# Design review of a minibinder against the quinol monooxygenase YgiN

The binder covered a surface of YgiN, a quinol monooxygenase from Bacillaceae, where a helix bearing acidic side chains runs into a loop. The site continued across the end of a neighboring strand and onto a second helix.

Target sequence: MNQNVHIFMEYKVKSGKEQLYEQTMVDIAEAMSEYGVINFRWYQAADQPNLYVELFEIPALSHYHTLKEERGSKNHPVFRKLDETIEGGLEKIHCWAFYEKTSELGY

Starting binder, 72 residues: SESSMPDLIKIARIMKRIARSYLEKNGTITDEHKREIVREVKEAAAKQGIPVYPSDEYLFQMAKIIYKYLRQ

This is the structural model for those sequences.
């Protein structure tokens, strides 16, 4: 299957760390582009303070497993910056990989 | 088949270098420039022995994102 894989990454940010988290996300988004990620967007939940989601695309499922490892690593000079902002640290980043079904409908 | 993550990272690095040259030369990167960048990236990746790379549409989307960060 040659369809892009859509990735969600979800976590809670520590109370009082929201500004640091959001400033850090500027660097995170740029680093994600160096991994060949496209359509990177991130969101604060509208009705759950502290909850954030990242949404982006990669060209193959194998990239998901590698990127998931990189995002959970304290060795990456940029990604590690999130460790202090996330409740429970990088280990609490929840990830899912999906194929978009709407695009298969031919619209 | 599919590209590897190390190869995709190399492709992104090549694209950033080429896109920076376009930005320096032209002051901007138009959609037509992005299509030219995609062609140049594929040529450079092939010369470096990268056997598989994403589709032209995927590479075009990468160019859009890279331009976004270069113009900042």
């Amino acid at each position: 299957m040659n369809q892009n894989v859509h990735i969600f990454m979800e976590y809670k940010v520590k109370s009082g760390k929201e500004q640091l988290y959001e400033q850090t996300m500027v660097d995170i988004a740029e680093a994600m582009s160096e991994y060949g990620v496209i359509n990177f967007r991130w969101y604060q939940a509208a009705d759950q303070p502290n909850l954030y989601v990242e949404l982006f695309e990669i060209p193959a499922l194998s990239h998901y497993h590698t990127l998931k490892e990189e995002r959970g690593s304290k060795n990456h000079p940029v990604f590690r910056k999130l460790d202090e902002t996330i409740e429970g640290g990088l280990e609490k980043i929840h990830c899912w990989a999906f194929y978009e079904k709407t695009s298969e409908l031919g619209y | 088949s599919e590209s590897s993550m190390p190869d995709l990272i190399k492709i992104a690095r090549i694209m950033k270098r080429i896109a920076r040259s376009y930005l320096e030369k032209n002051g901007t990167i138009t959609d037509e420039h992005k299509r030219e960048i995609v062609r140049e990236v594929k040529e450079a990746a092939a010369k470096q022995g990268i056997p598989v790379y994403p589709s032209d549409e995927y590479l075009f989307q990468m160019a859009k994102i890279i331009y976004k960060y270069l113009r900042q």

At the start, the binder's N-terminal loop and helix 1 lay against target E34 to G36 and the stretch from P59 to T66. Its helix 3 ran from target P59 across I38 to A29. All structures and effects described here came from a structure prediction model, not from measurement, and real binding may differ.

Each variant was made from, and compared with, the best design up to that point, called the reference.

## Variant 1: I65Q

Under I65Q, predicted binding to the target was better. In helix 3, the isoleucine had rested against target S33 and I38. Glutamine stayed against S33 and formed hydrogen bonds to the backbone of target N39 and F40. Its amide probably suited this stretch of accessible backbone, with which a hydrocarbon side chain cannot pair. The edit was carried forward.

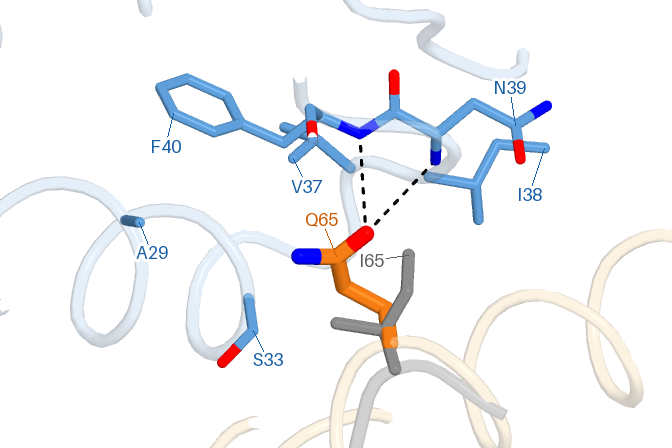
I65Q beside target S33, I38, N39 and F40, with the old side chain in gray, the new one in orange and target residues in blue. The close-ups each come from a single predicted structure, whose polar contacts are dashed; the text counts only contacts that most of the models share.

## Variant 2: S4N

S4N appeared to have essentially no effect on modelled binding. In the binder's N-terminal loop, serine and asparagine alike only grazed target H63, so there was probably little to gain or lose. The reference stayed as it was.

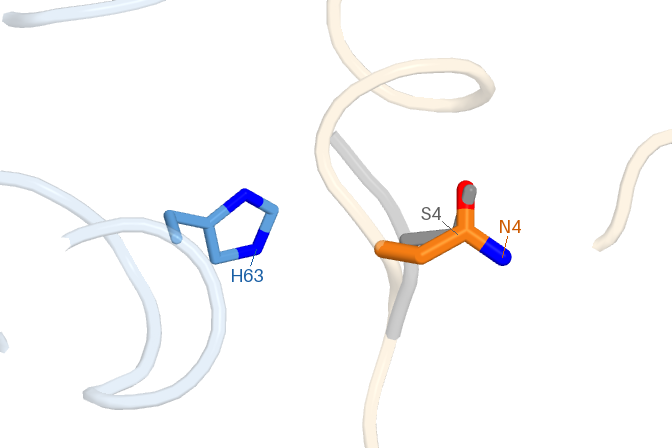
The binder's S4N edit, with target H63.

## Variant 3: Y58S

Carrying Y58S, the binder was predicted to bind far worse than the reference. From helix 3, the tyrosine had nestled among target N4, I38, I58 and P59 and hydrogen-bonded to the backbone of G36 and E57. The serine variant could not be placed reliably on the target, so its contacts were unknown. Serine was presumably too short to fill that space or reach that backbone. The edit was dropped.

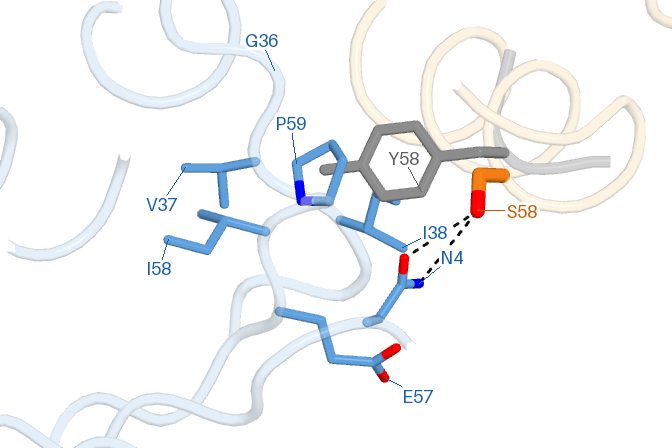
Y58S among target N4, G36, I38, E57, I58 and P59.

## Variant 4: I9M and Y58Q

Against the target, I9M with Y58Q made for a worse predicted binder. Methionine at position 9 of helix 1 met target Y35, as isoleucine had. Binder Q58 hydrogen-bonded to target N2, N4 and the backbone of P59, but lacked the tyrosine's contacts with G36, I38, E57 and I58. The backbone hydrogen bond between binder M5 and target H63 also disappeared. Losing the tyrosine was the likelier cause, though the edits were not separated. Neither was kept.

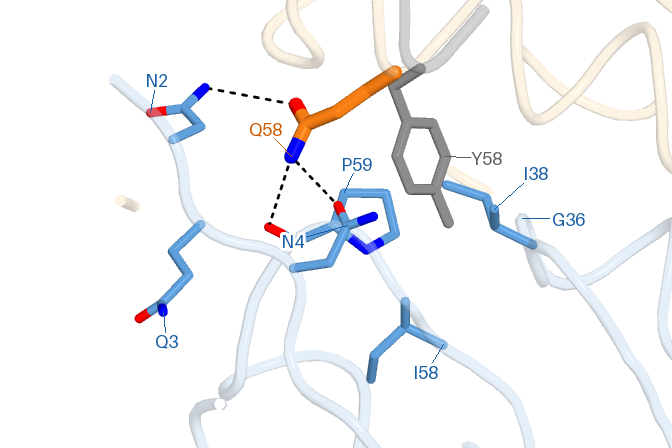
Y58Q with target N2, N4, I38 and P59.

## Variant 5: Y58F

Under Y58F, computed binding was worse. Phenylalanine preserved the ring's contacts with target N4, I38, I58 and P59, but had no hydroxyl to bond to the backbone of G36 and E57. This suggested that the tyrosine's polar tip contributed beyond the fit of its ring. The reference retained Y58.

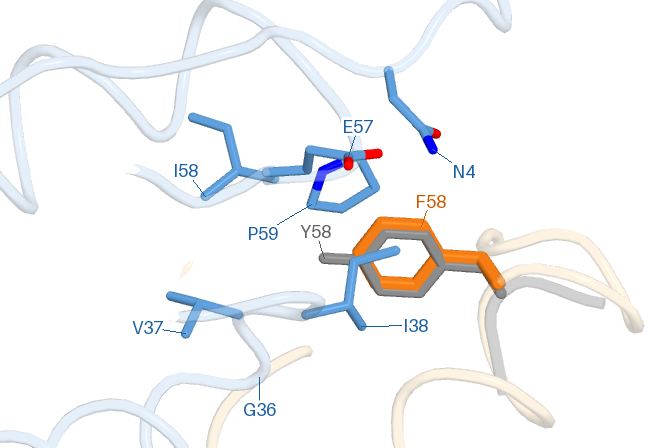
Y58F with target N4, G36 to I38 and E57 to P59.

## Variant 6: L8S

L8S appeared to impair binding in the model. In helix 1, the leucine had lain across target G36, P59 and H63, whereas serine made a hydrogen bond to the backbone of target Y35. Binder M5 gained contact with target L67 and lost its backbone bond with H63. The new polar contact probably could not repay the lost nonpolar coverage, and the edit was set aside.

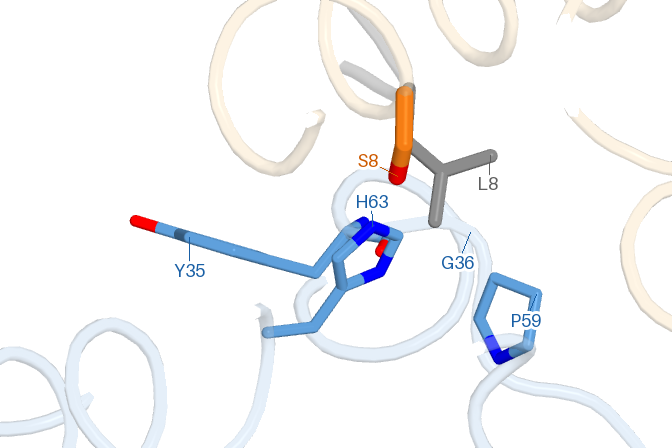
L8S beside target Y35, G36, P59 and H63.

## Variant 7: A12I

With A12I, the binder's expected binding fell below that of the reference. The helix 1 alanine had sat against target E34, while isoleucine met G36. Binder Y53 gained contact with target P59, but binder I9 left target Y35, binder M62 left target G36, and the backbone bond between binder M5 and target H63 was lost. The larger, branched side chain may have wedged its neighbors away from the surface. A12 was retained.

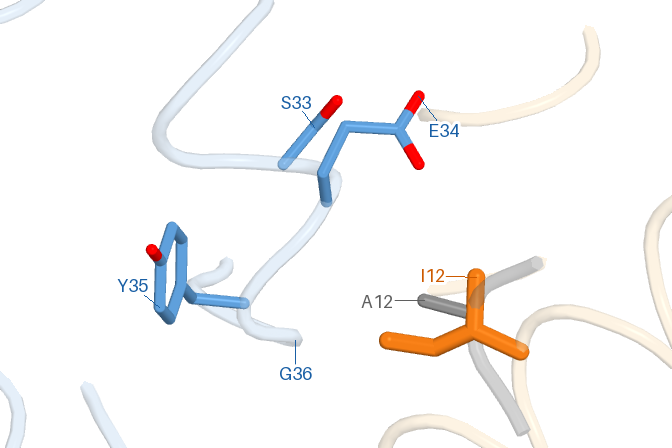
A12I with target S33, E34, Y35 and G36.

## Variant 8: K16Y

Against the target, K16Y made for an essentially unchanged binder in the prediction. In the reference, this helix 1 lysine formed salt bridges with target E30 and E34. Tyrosine instead leaned on E34 and hydrogen-bonded to target S33, while binder M5 picked up target L67. The new contacts may have offset the lost charge pairs, which often contribute little when exposed to water. The edit was not adopted.

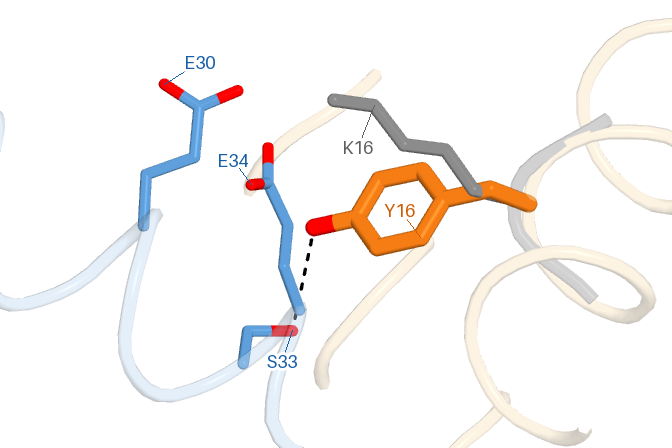
K16Y beside target E30, S33 and E34.

## Variant 9: P54L

Under P54L, predicted binding was far better. The proline, in the loop before helix 3, had made no lasting contact with the target, but leucine reached target P59. Binder L8 also gained target Y35, and binder Q65 hydrogen-bonded to target S33, although binder M5 lost its backbone bond with target H63. Leucine plausibly extended the nonpolar cover that binder L8 and Y58 already gave P59. This variant, carrying I65Q and P54L, became the reference.

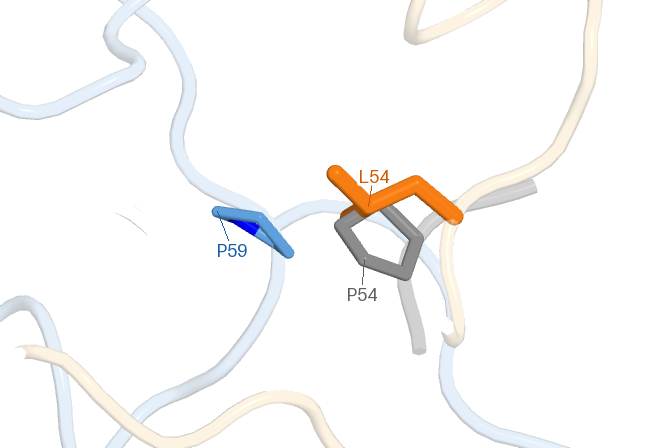
P54L with target P59.

## Variant 10: Y69E

Y69E appeared to leave computed binding about the same. Near the end of helix 3, glutamate lay against target A29 and E30, as tyrosine had. Binder Q65 gained side-chain contact with target F40 and lost its bond to S33, and binder K68 bonded to the F40 backbone. An aromatic ring thus seemed dispensable at position 69. The reference was unchanged.

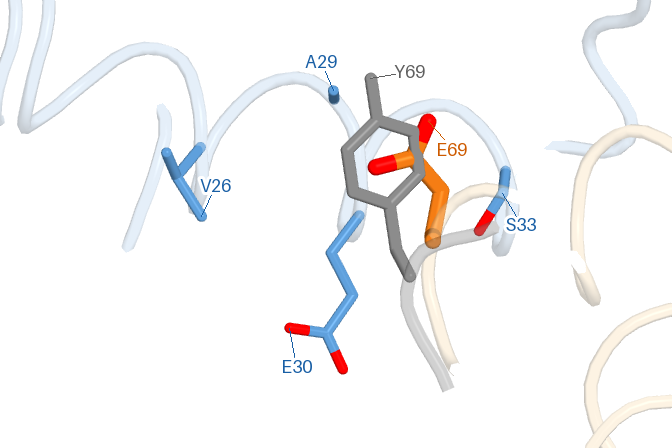
Y69E with target V26, A29, E30 and S33.

## Variant 11: Y58F

Carrying Y58F, this time alongside L54, the binder was greatly impaired in predicted binding. The ring again held its contacts with target N4, I38, I58 and P59, and the hydrogen bonds to the G36 and E57 backbone again vanished. Binder Q65 also lost its bond to target S33. The added leucine nearby did not seem able to stand in for the hydroxyl, and the edit was dropped.

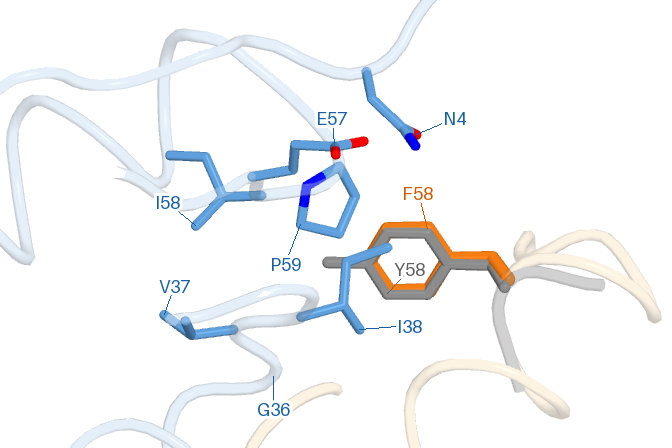
Y58F among target N4, G36, I38, E57, I58 and P59.

## Variant 12: S3Q

Against the target, S3Q made for a better modelled binder. In the N-terminal loop, both serine and glutamine had a backbone hydrogen bond with target H63, so the contacts did not explain the gain. S3Q joined I65Q and P54L in the reference.

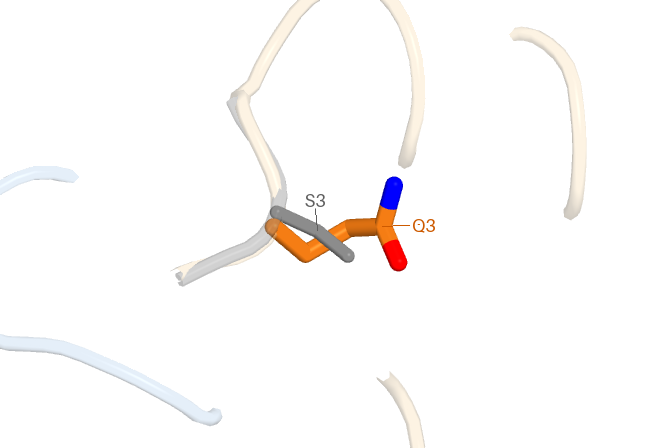
S3Q, with no target residue near enough to be drawn.

## Variant 13: Y58D and R71K

Under Y58D and R71K together, expected binding was far worse. Aspartate only brushed target N4 and I38, giving up the ring's close fit and the bond to the G36 backbone. Binder M62 lost target G36, and binder Q65 lost its bonds to target S33 and N39. At position 71 in helix 3, neither arginine nor lysine engaged the target consistently. A short, charged group in a largely nonpolar site was the more plausible cause, but R71K was not tested alone. Both edits were discarded.

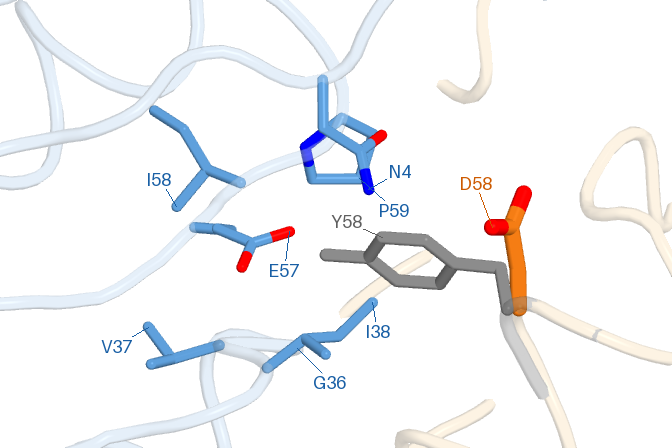
Y58D with target N4, G36, I38 and P59.

## Variant 14: L8P and R71G

L8P with R71G appeared to impair predicted binding severely. Proline retained the leucine's contacts with target P59 and H63 but not those with Y35 and G36. Binder Q3 lost its backbone bond with target H63, and binder M5 came away from target Y35 and H63. Position 71 still had no persistent contact. Proline may have distorted the start of helix 1, and glycine may have loosened the end of helix 3, but their shares could not be separated. Neither was carried forward.

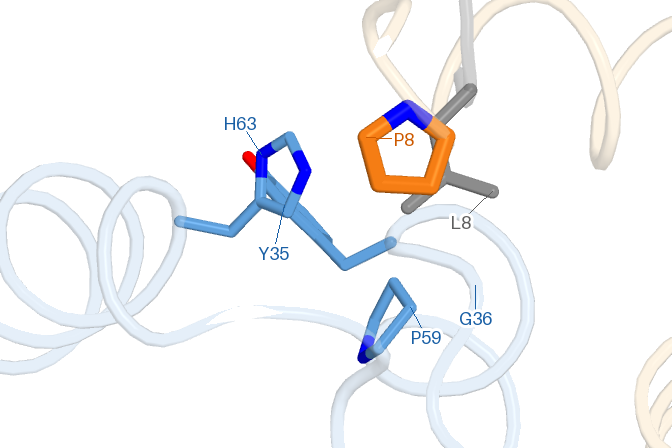
L8P beside target Y35, G36, P59 and H63.

## Variant 15: Y58V

Carrying Y58V, the binder fell far below the reference in computed binding. Valine merely skimmed target N4, I38 and P59 and made no bond to the G36 backbone. Binder R13 gained a salt bridge with target E34, but binder L8, I9 and K16 lost target P59, Y35 and E30, respectively. Nonpolar character without the tyrosine's reach and hydroxyl was apparently insufficient. The reference stood.

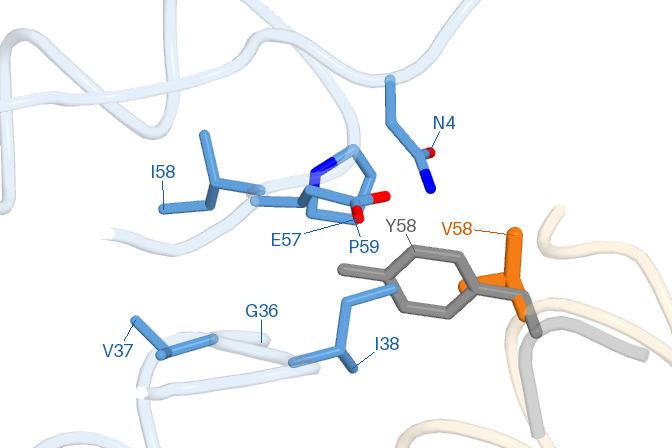
Y58V among target N4, G36, I38, I58 and P59.

## Variant 16: R71I

Against the target, R71I made for a worse binder in the model. Neither side chain held a stable contact with the target, though binder Q65 lost its bond to target S33 and its contact with I38. Direct contacts did not explain the result, and an indirect effect on helix 3 was only a possibility. R71 was retained.

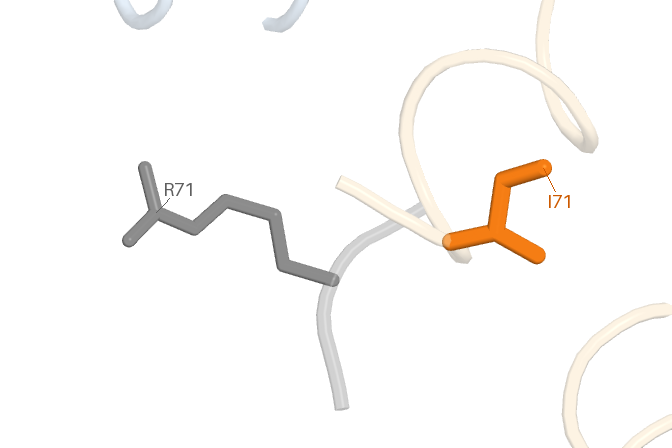
R71I, with the old binder laid onto the new pose and no target residue close enough to be drawn.

## Variant 17: M5H

Under M5H, modelled binding was worse. At the start of helix 1, methionine had fitted against target Y35, H63 and T66. Histidine kept Y35 and T66 but exchanged the close fit against H63 for a hydrogen bond. Binder Q65 again lost its bond to target S33 and its contact with I38. The patch may have preferred a nonpolar side chain to a polar ring. The edit was dropped.

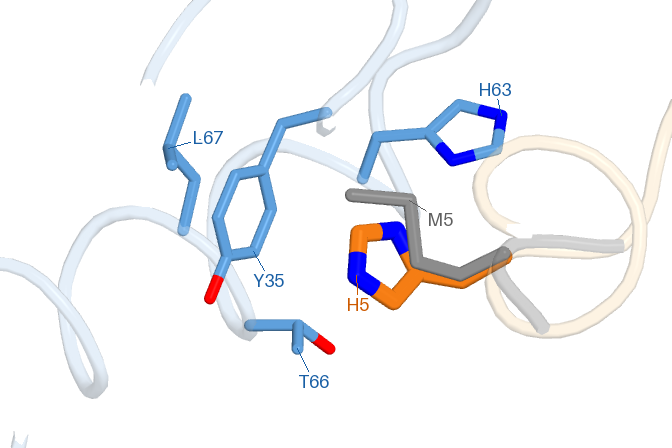
M5H with target Y35, H63, T66 and L67.

## Variant 18: M5L and Y69V

M5L with Y69V appeared to improve predicted binding. Leucine kept the methionine's contacts with target Y35, H63 and T66 and added a backbone hydrogen bond with H63. Valine kept the tyrosine's contacts with target A29 and E30 and added S33. Binder Q65 shifted from target S33 and I38 toward F40, while binder K68 and Q72 bonded to the backbone of target F40 and V26, respectively. Leucine may have seated helix 1 better, and the smaller valine may have let helix 3 approach more closely, but neither edit was tested alone. Both were kept.

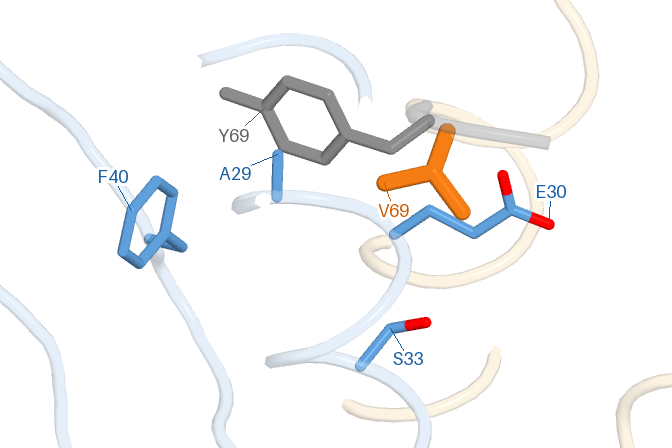
Y69V beside target A29, E30, S33 and F40.

## The resulting design

The best design overall was variant 18, which carried S3Q, M5L, P54L, I65Q and Y69V. It was predicted to bind far better than the starting binder, and its interface was modelled with confidence.

Final sequence: SEQSLPDLIKIARIMKRIARSYLEKNGTITDEHKREIVREVKEAAAKQGIPVYLSDEYLFQMAKQIYKVLRQ

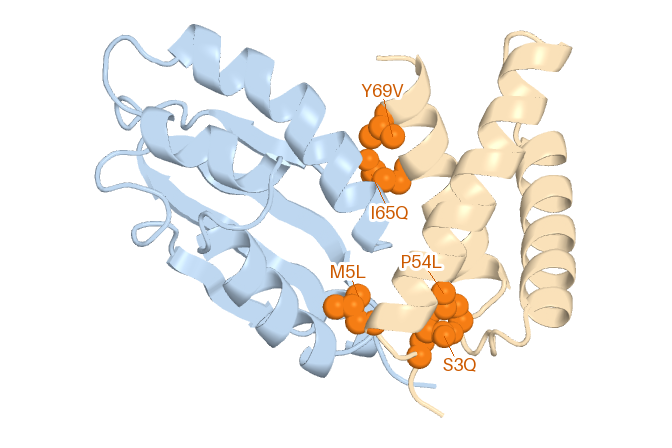
The whole final complex, with the target in pale blue, the binder in pale orange and side chains that differ from the start as orange spheres.

## What this target wants from a binder

Above all, the predictions favored tyrosine at binder position 58, with its ring among target N4, I38, I58 and P59 and its hydroxyl at the G36 backbone. Every variant that replaced it fared worse, even with phenylalanine. They also favored leucine at binder positions 54 and 8, covering target P59, and a nonpolar residue such as leucine or methionine at position 5, against target Y35, H63 and T66. At binder position 65 they preferred glutamine, bonded to the backbone of target N39 and F40.

Binder positions 4, 16 and 69 tolerated the edits tried. Glutamine was favored over serine at position 3, and arginine over isoleucine at 71, without a clear structural reason. The predictions argued against isoleucine in place of the small alanine at 12, histidine at 5 and serine at 8, and probably against proline at 8 too. Overall, they favored a binder that reached the backbone of the target's G36 to F40 loop with hydrogen bonds while keeping snug nonpolar contact around target Y35, P59 and H63.